Side-chain substitutions in an antibody Fv designed against TnpA

The starting design is an antibody Fv modelled against the IS66 family insertion sequence element accessory protein TnpA of Thiolapillus sp. It sits mainly on its light chain (LC), which meets the target's acidic N-terminal loop and a neighbouring helical surface, while the heavy chain (HC) reaches in through CDR-H3.

Target sequence: MDMSDATEGAPFWQLHIAAWQQSGLTQKAYCEQQELRYSTFGYWVRKLRRAAEPATEKKGRALCR

Starting design: VH: EVQLVESGGGLVQPGGSLRLSCAASGFIDDPDEMHWVRQAPGKGLEWVASIRLSNGRTSYADSVKGRFTISADTSKNTAYLQMNSLRAEDTAVYYCARLVSVTDELNPDSDGLEAYWGQGTLVTVSS VL: DIQMTQSPSSLSASVGDRVTITCRASQSIRYKLAWYQQKPGKAPKLLIYSGIVLQSGVPSRFSGSRSGTDFTLTISSLQPEDFATYYCQQMKRYPATFGQGTKVEIK

This is the structural model for those sequences.
Amino acid sequence: MDMSDATEGAPFWQLHIAAWQQSGLTQKAYCEQQELRYSTFGYWVRKLRRAAEPATEKKGRALCR
Amino acid sequence: EVQLVESGGGLVQPGGSLRLSCAASGFIDDPDEMHWVRQAPGKGLEWVASIRLSNGRTSYADSVKGRFTISADTSKNTAYLQMNSLRAEDTAVYYCARLVSVTDELNPDSDGLEAYWGQGTLVTVSS
Amino acid sequence: DIQMTQSPSSLSASVGDRVTITCRASQSIRYKLAWYQQKPGKAPKLLIYSGIVLQSGVPSRFSGSRSGTDFTLTISSLQPEDFATYYCQQMKRYPATFGQGTKVEIK
């Protein structure tokens, strides 16, 4: 019988994102290597990047206008 | 402060029974699961039983199945382990443990899992 | 049932040494593994959860890693207070089995 399927939180994904950045792999290749869901990884990359950005990062996004 | 306190241990003859209690206090969040883990003298940790508090589902180690019953009284924040047909190999310190999902309200995506343990209660099964 | 094979069963090391302890699961448990420290006469203390995440309040010299079914607990610079026995536990499915333990002795 399986125990709880609780999903992993931000501390878990922060560690993986840091390891991915040091690996030189694409996100997809890293997720395959580490047996992580690619869509979940991408979600957390975007989520944690936005949380870490200062208010001026919205100005950087405006560069595409 | 968070506390788990086990009680009910003692000396019992083979074939006897004991009931252990695990009283929880100081928890803000409802626990997901309560567990009993035992450690025979000089030996490693052995998982014994678990109860999922949301639905009352129980699981047991094969070594205790049919002899031990885990239960909980959520109104008293207490879990129990009824131990019947005790054997010498059941001699151990019995710990209760509680798993809690921890969420930071200032950073709601910062989920964690914490395990809290009691001090243990000694059960000795000897003739 | 999932067996957890922990090694070594004991080790002796000096203050400042890098120490590694391994657990191998008999089948995939993804990241559902915890590491505990236990000192004599005390209850176990959670060090690492989800295979790699350091529990709050645990010194940063402790770390966890995973390669497939192999999990490693590392103490980067052993301190005198790290004298203890260490256990892994898989939390993927019942029975929630522990490794046999590793006793760390400091010279």

Numbering is sequential along each chain. Binder residues are marked HC or LC, and unmarked residues belong to the target. LC Tyr31, LC Ser50, LC Ile52 and LC Val53 surround Phe12, while CDR-L3 lies along Met1, Asp2 and Met3. All structures and binding effects described here are computed estimates that only experiments could confirm.

The first round puts tyrosine in place of HC Asp109 and serine in place of LC Ala96, and the result ranks higher, becoming the working design. The CDR-H3 aspartate forms a salt bridge with Lys47, whereas tyrosine lies against Gln14, Leu48 and Ala51 and hydrogen-bonds to the Leu48 backbone. The serine keeps alanine's contact with Met3. The ring's broader footprint may explain the gain, but neither substitution is tested alone.

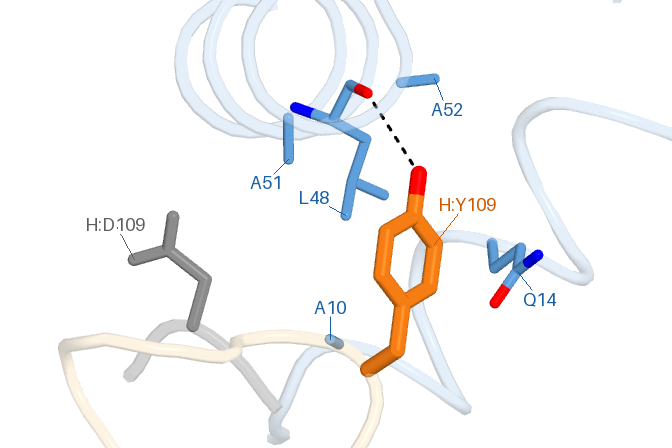
Tyrosine (orange) in place of HC Asp109 (gray, overlaid on the new pose), with target residues including Gln14, Leu48 and Ala51 in blue. Only one of the repeated predictions is pictured each time, with dashes for its possible hydrogen bonds; the description keeps to bonds found in a majority of the models.

Threonine in place of HC Ile28, with glycine in place of HC Asp111, ranks higher, and both are carried forward. HC position 28 has no lasting target contact either way. Glycine gives up the aspartate's hydrogen bond to the Ala10 backbone and only brushes Gly9 and Pro11, but neighbouring HC Ser110 now pairs its backbone with Ala10. Removing the side chain may let CDR-H3 settle differently, although the two effects cannot be separated.

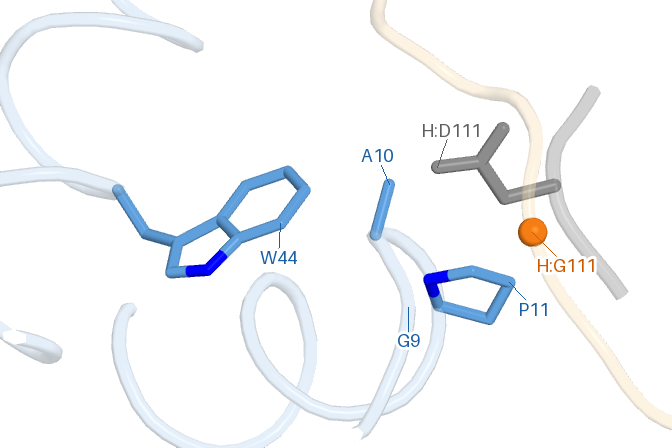
Glycine in place of HC Asp111, with target Gly9, Ala10, Pro11 and Trp44.

With valine in place of LC Ile52 and aspartate in place of LC Tyr94, the design ranks lower. The shorter valine keeps Phe12 and Leu15 but misses His16. Aspartate loses the tyrosine's hold on Met1 through Met3, and LC Lys92 loses its bonds to the same segment. A carboxylate near Asp2 is plausibly a poor replacement for a ring that covers methionines.

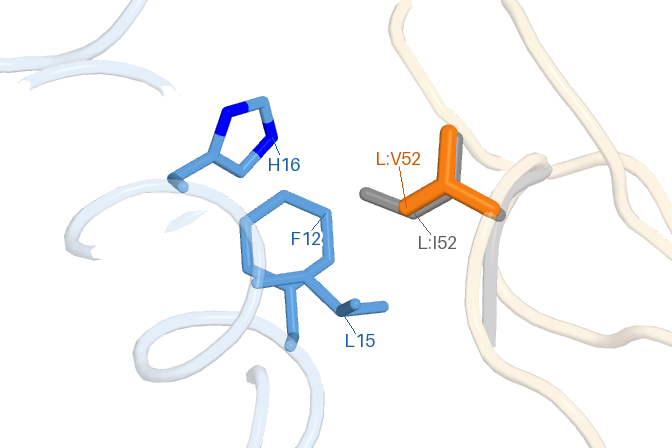
Valine in place of LC Ile52, with target Phe12, Leu15 and His16.

Round four places aspartate at both HC Thr103 and LC Met91, and it ranks lower. HC position 103 makes no stable contact before or after. LC Asp91 rests against Met3, which the methionine only grazes, while HC Arg57 loses Met1. Added negative charge may be unwelcome near an acidic loop, but the contacts single out neither substitution.

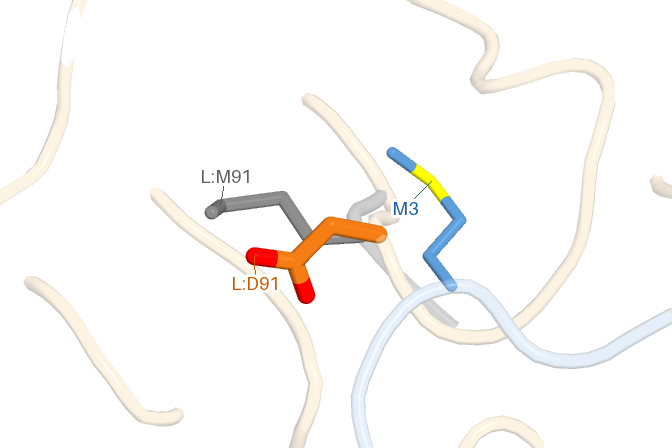
Aspartate in place of LC Met91, with target Met3.

Serine in place of HC Tyr109, together with methionine in place of LC Val53, ranks far lower. Serine cannot span the tyrosine's surface on Leu48 and Ala51, and the backbone bond from HC Ser110 to Ala10 disappears. Methionine retains Pro11 and Phe12 and adds Leu15. Either a loosened CDR-H3 or extra bulk in CDR-L2 could be responsible.

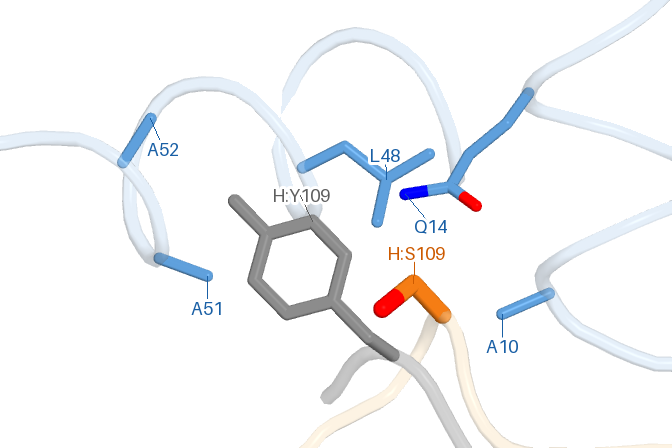
Serine in place of HC Tyr109, with target Gln14, Leu48 and Ala51.

Tried alone, aspartate in place of LC Met91 ranks about level with the working design and is not kept. It again meets Met3, while LC Tyr31 gains a hydrogen bond to His16 and LC Lys32 loses its salt bridge to Glu8. This suggests that the drop in round four needs HC Asp103, alone or in combination.

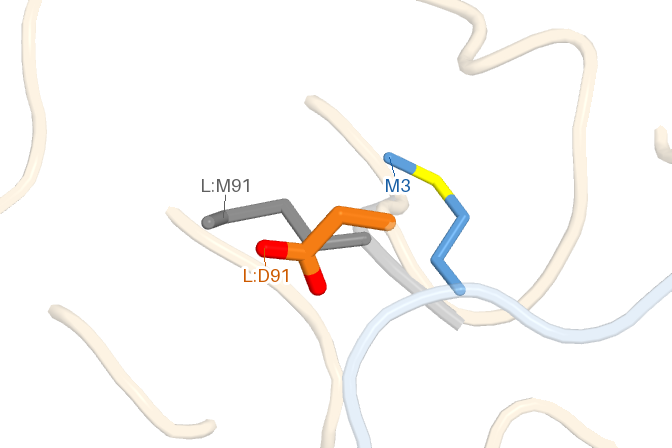
Aspartate in place of LC Met91, beside target Met3.

Asparagine in place of HC Arg52 and arginine in place of LC Lys32 leave the ranking essentially unchanged, and neither is adopted. HC position 52 only skims the target in both forms. LC Arg32 keeps the hydrogen bond to the Ala6 backbone, adds one to the Ser4 backbone, and moves the salt bridge from Glu8 to Asp5. The loop seems to offer a positive side chain alternative partners.

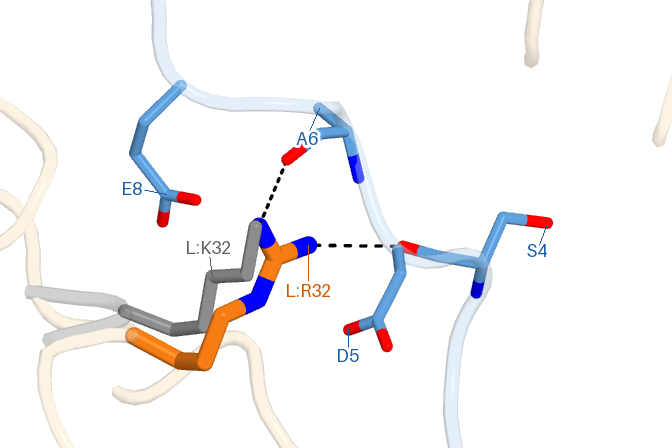
Arginine in place of LC Lys32, with target Ser4, Asp5, Ala6 and Glu8.

Round eight, with serine in place of HC Gly111 and arginine in place of LC Ser50, ranks lower. Arginine turns a hydrogen bond with Glu8 into a salt bridge and bonds to the Ala6 backbone, which LC Lys32 releases. HC Ser111 scarcely reaches Gly9, and HC Ser110 loses Ala10. The new charge pair apparently does not make up for the disturbance to the two loops.

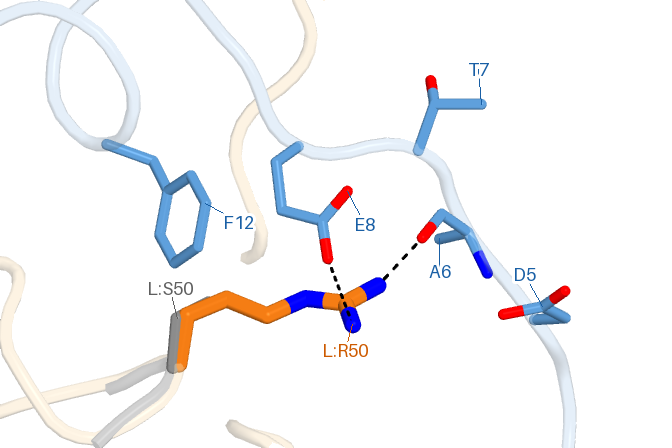
Arginine in place of LC Ser50, with target Ala6, Glu8 and Phe12.

A variant with aspartate in place of LC Ser28 and histidine in place of LC Tyr31 ranks far lower. The aspartate brings a like charge close to Glu35. Tyrosine lies among Phe12, His16 and Leu36 and hydrogen-bonds to Gln34; the smaller histidine keeps only Phe12 of these and turns to Glu8. Both repulsion and lost packing could contribute.

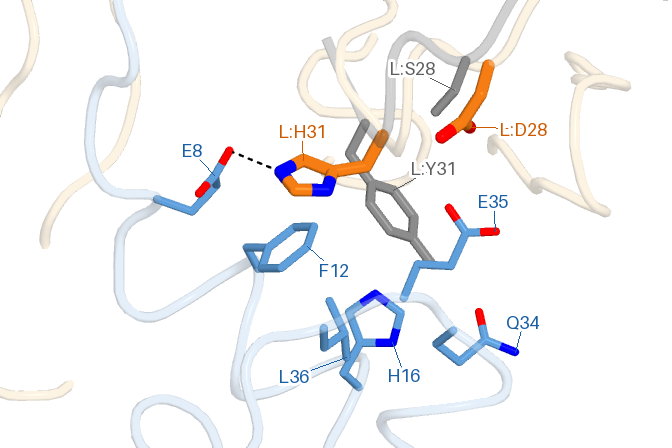
Histidine in place of LC Tyr31 and aspartate in place of LC Ser28, with target Glu8, Phe12, His16, Gln34, Glu35 and Leu36.

Phenylalanine in place of LC Ser50, paired with tryptophan in place of LC Tyr94, ranks far lower. Phenylalanine spreads over Ala6, Thr7, Glu8 and Phe12 but cannot supply serine's hydrogen bond to Glu8, which also loses its salt bridge to LC Lys32. Tryptophan preserves the contacts with Met1 and Met3, though not Asp2. Covering a carboxylate while removing its partners is a plausible cost, but tryptophan may share the blame.

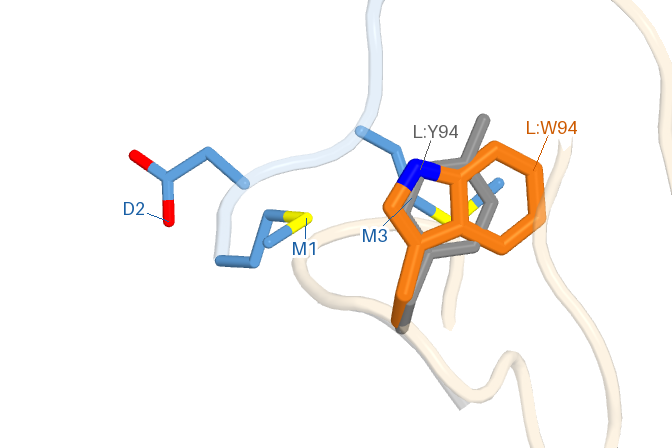
Tryptophan in place of LC Tyr94, with target Met1, Asp2 and Met3.

In round eleven, serine in place of HC Asp32 ranks about the same, and the working design stands. Neither side chain engages the target steadily from this CDR-H1 position, and the loss of contact between LC Tyr94 and Asp2 appears to matter little.

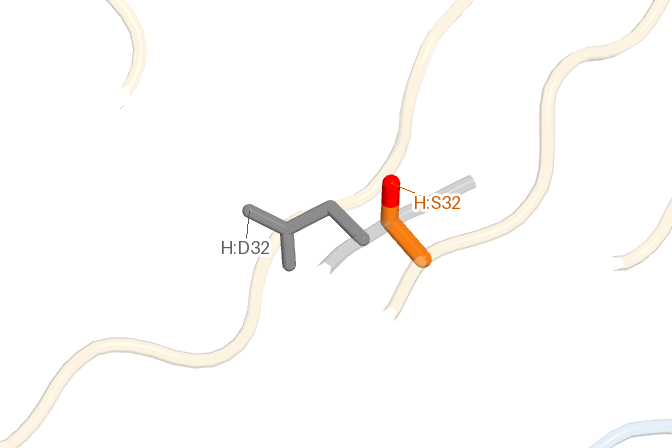
Serine in place of HC Asp32, with no target residue near enough to show.

Isoleucine in place of LC Tyr31 ranks far lower. The variant cannot be placed reliably on the target, so its contacts are unknown. A branched aliphatic side chain lacks both the ring that meets Phe12, His16 and Leu36 and the hydroxyl available to Gln34, which suggests that this tyrosine anchors the modelled complex.

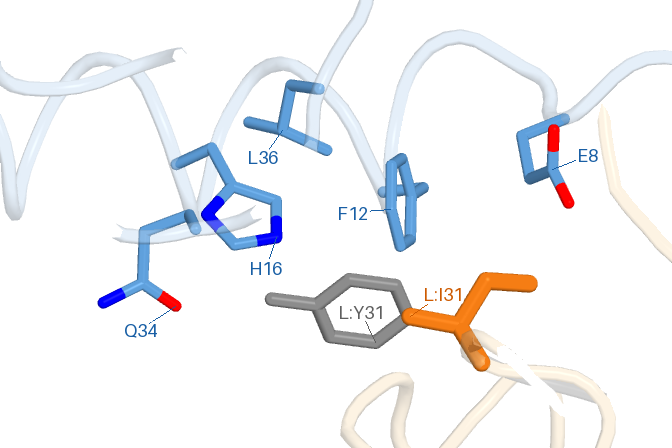
Isoleucine in place of LC Tyr31, with target Phe12, His16, Gln34 and Leu36.

Arginine in place of HC Glu114 ranks higher and enters the working design. Neither residue holds a direct contact from this CDR-H3 position. Elsewhere, HC Glu33 settles against Ser4 and hydrogen-bonds to its side chain and backbone, while HC Tyr109 leaves Gln14 and Leu48 and HC Pro108 leaves Ala51. The benefit seems indirect, perhaps arising from a shifted loop or a net charge better matched to the acidic N-terminus.

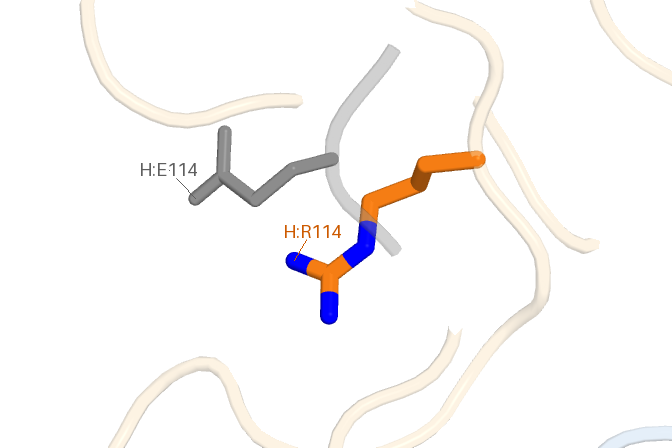
Arginine in place of HC Glu114, the old binder overlaid on the new pose, with no target residue near enough to show.

With arginine in place of HC Gly112, the design ranks lower. Glycine forms a backbone hydrogen bond with Thr7, whereas arginine merely grazes Pro11, and HC Glu33 loses Ser4 as well. The close backbone approach probably depends on glycine's small size or flexibility, which added positive charge does not replace.

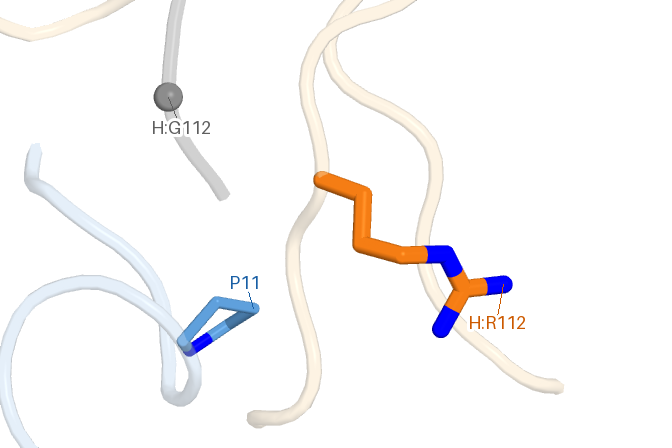
Arginine in place of HC Gly112, the old binder overlaid on the new pose, with target Pro11.

Round fifteen returns to aspartate in place of LC Met91, which now ranks lower. Both side chains contact Met3, but HC Glu33 loses part of its hold on Ser4 and HC Gly112 its bond to Thr7. A substitution tolerated earlier seems to become costly once the heavy chain lies this way along the loop.

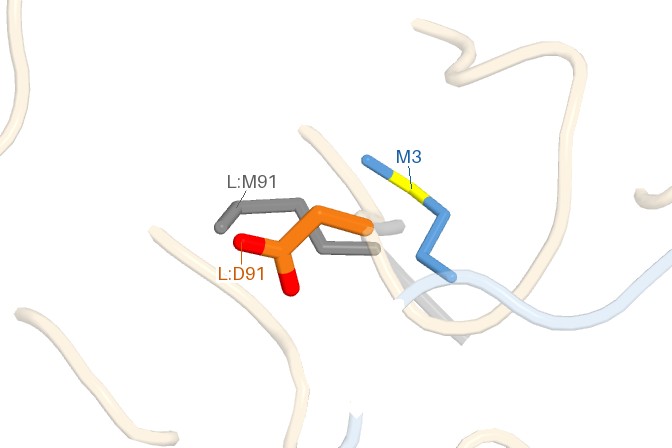
Aspartate in place of LC Met91, shown with target Met3.

Serine in place of HC Asp32 is also retried, and this time ranks lower. The aspartate now lightly touches Ser4, and serine does not. Hydrogen bonds from HC Glu33 to Ser4, HC Arg52 to the Asp2 backbone and HC Gly112 to Thr7 are lost as HC Tyr109 returns to Leu48 and Ala51. The aspartate may help position its neighbours in this background.

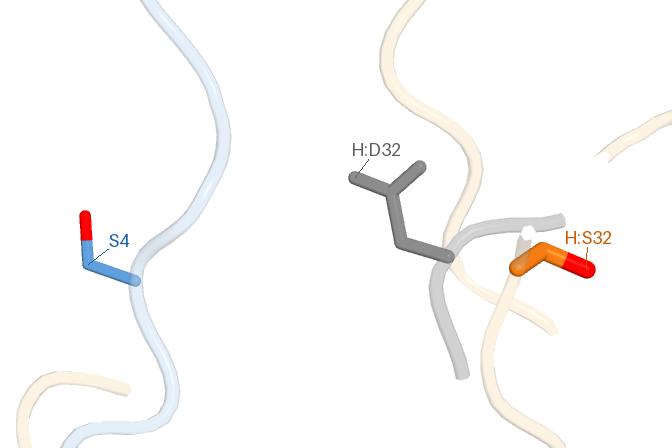
Serine in place of HC Asp32, with target Ser4.

Lysine in place of LC Arg93 ranks lower. Although the charge is conserved, lysine rests against Asp2 without forming arginine's salt bridge, perhaps because it lacks the reach and geometry of the guanidinium group. The heavy chain again loses hydrogen bonds to Ser4 and Thr7 while regaining Leu48 and Ala51.

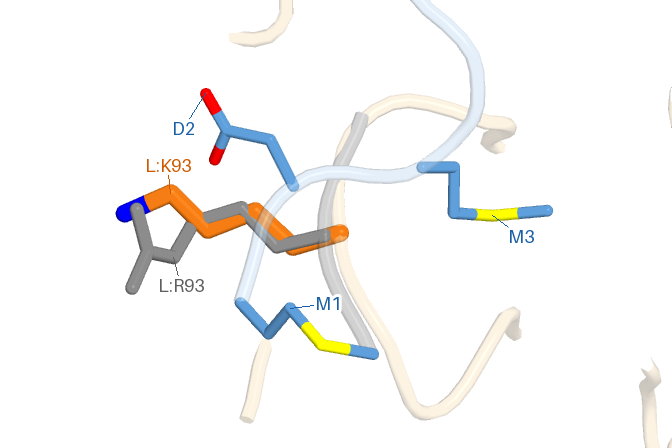
Lysine in place of LC Arg93, with target Met1, Asp2 and Met3.

When leucine stands in place of LC Val53, the design ranks far lower. Both residues lie against Pro11 and Phe12, so the contacts do not explain the drop. A preference for a compact, beta-branched side chain would fit this result and the methionine variant of round five, whose fall therefore cannot simply be assigned to losing HC Tyr109.

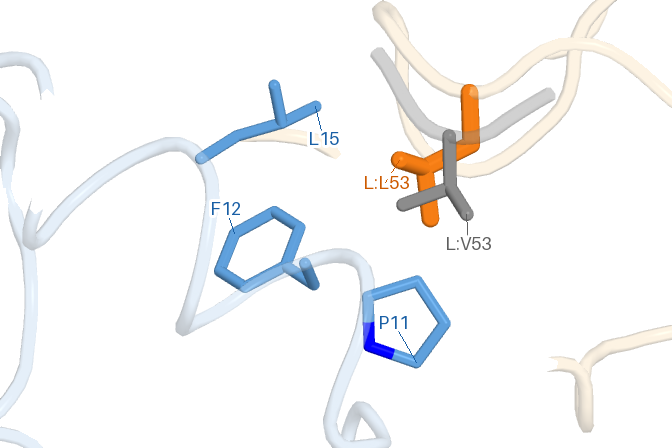
Leucine in place of LC Val53, with target Pro11, Phe12 and Leu15.

The best design overall is that of round thirteen, carrying HC Thr28, HC Tyr109, HC Gly111, HC Arg114 and LC Ser96. It ranks far higher than the start, and its interface is predicted with confidence.

Final design: VH: EVQLVESGGGLVQPGGSLRLSCAASGFTDDPDEMHWVRQAPGKGLEWVASIRLSNGRTSYADSVKGRFTISADTSKNTAYLQMNSLRAEDTAVYYCARLVSVTDELNPYSGGLRAYWGQGTLVTVSS VL: DIQMTQSPSSLSASVGDRVTITCRASQSIRYKLAWYQQKPGKAPKLLIYSGIVLQSGVPSRFSGSRSGTDFTLTISSLQPEDFATYYCQQMKRYPSTFGQGTKVEIK

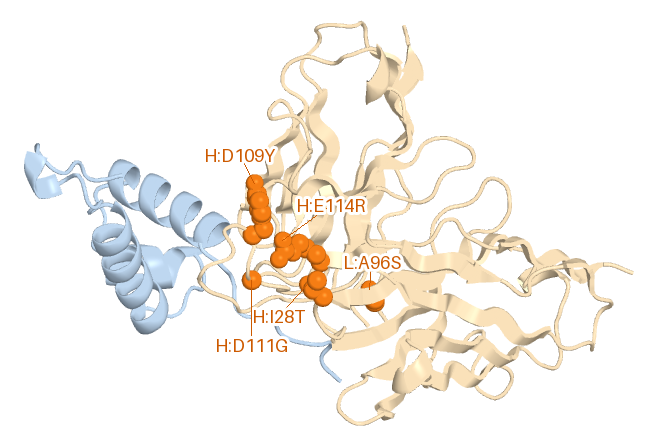
The final complex, with the target pale blue, the binder pale orange and the side chains that differ from the start as orange spheres.

Against this target, the predictions favor a closely fitted light-chain surface around Phe12: tyrosine at LC 31, a small hydrogen-bond donor for Glu8 at LC 50, isoleucine reaching His16 at LC 52, and compact valine at LC 53. The evidence is clearest for LC 31 and LC 53, where single substitutions rank far lower. At the edge of this patch, LC Ser28 and LC Arg66 provide polar and positive partners for Glu35.

Along the acidic N-terminal loop, they favor positive side chains at LC 32 and LC 92, arginine in particular at LC 93, and tyrosine at LC 94 over Met1 and Met3. The heavy chain completes the hold through HC Glu33 at Ser4, HC Arg52 at Asp2 and glycine at HC 112 beside Thr7, helped indirectly by arginine at HC 114. Contact with Leu48 and Ala51 appears dispensable. The predictions argue against new carboxylates near Asp2 or Glu35, extra bulk beside Phe12, and substitutions that cost the heavy chain its hydrogen bonds to Ser4 and Thr7.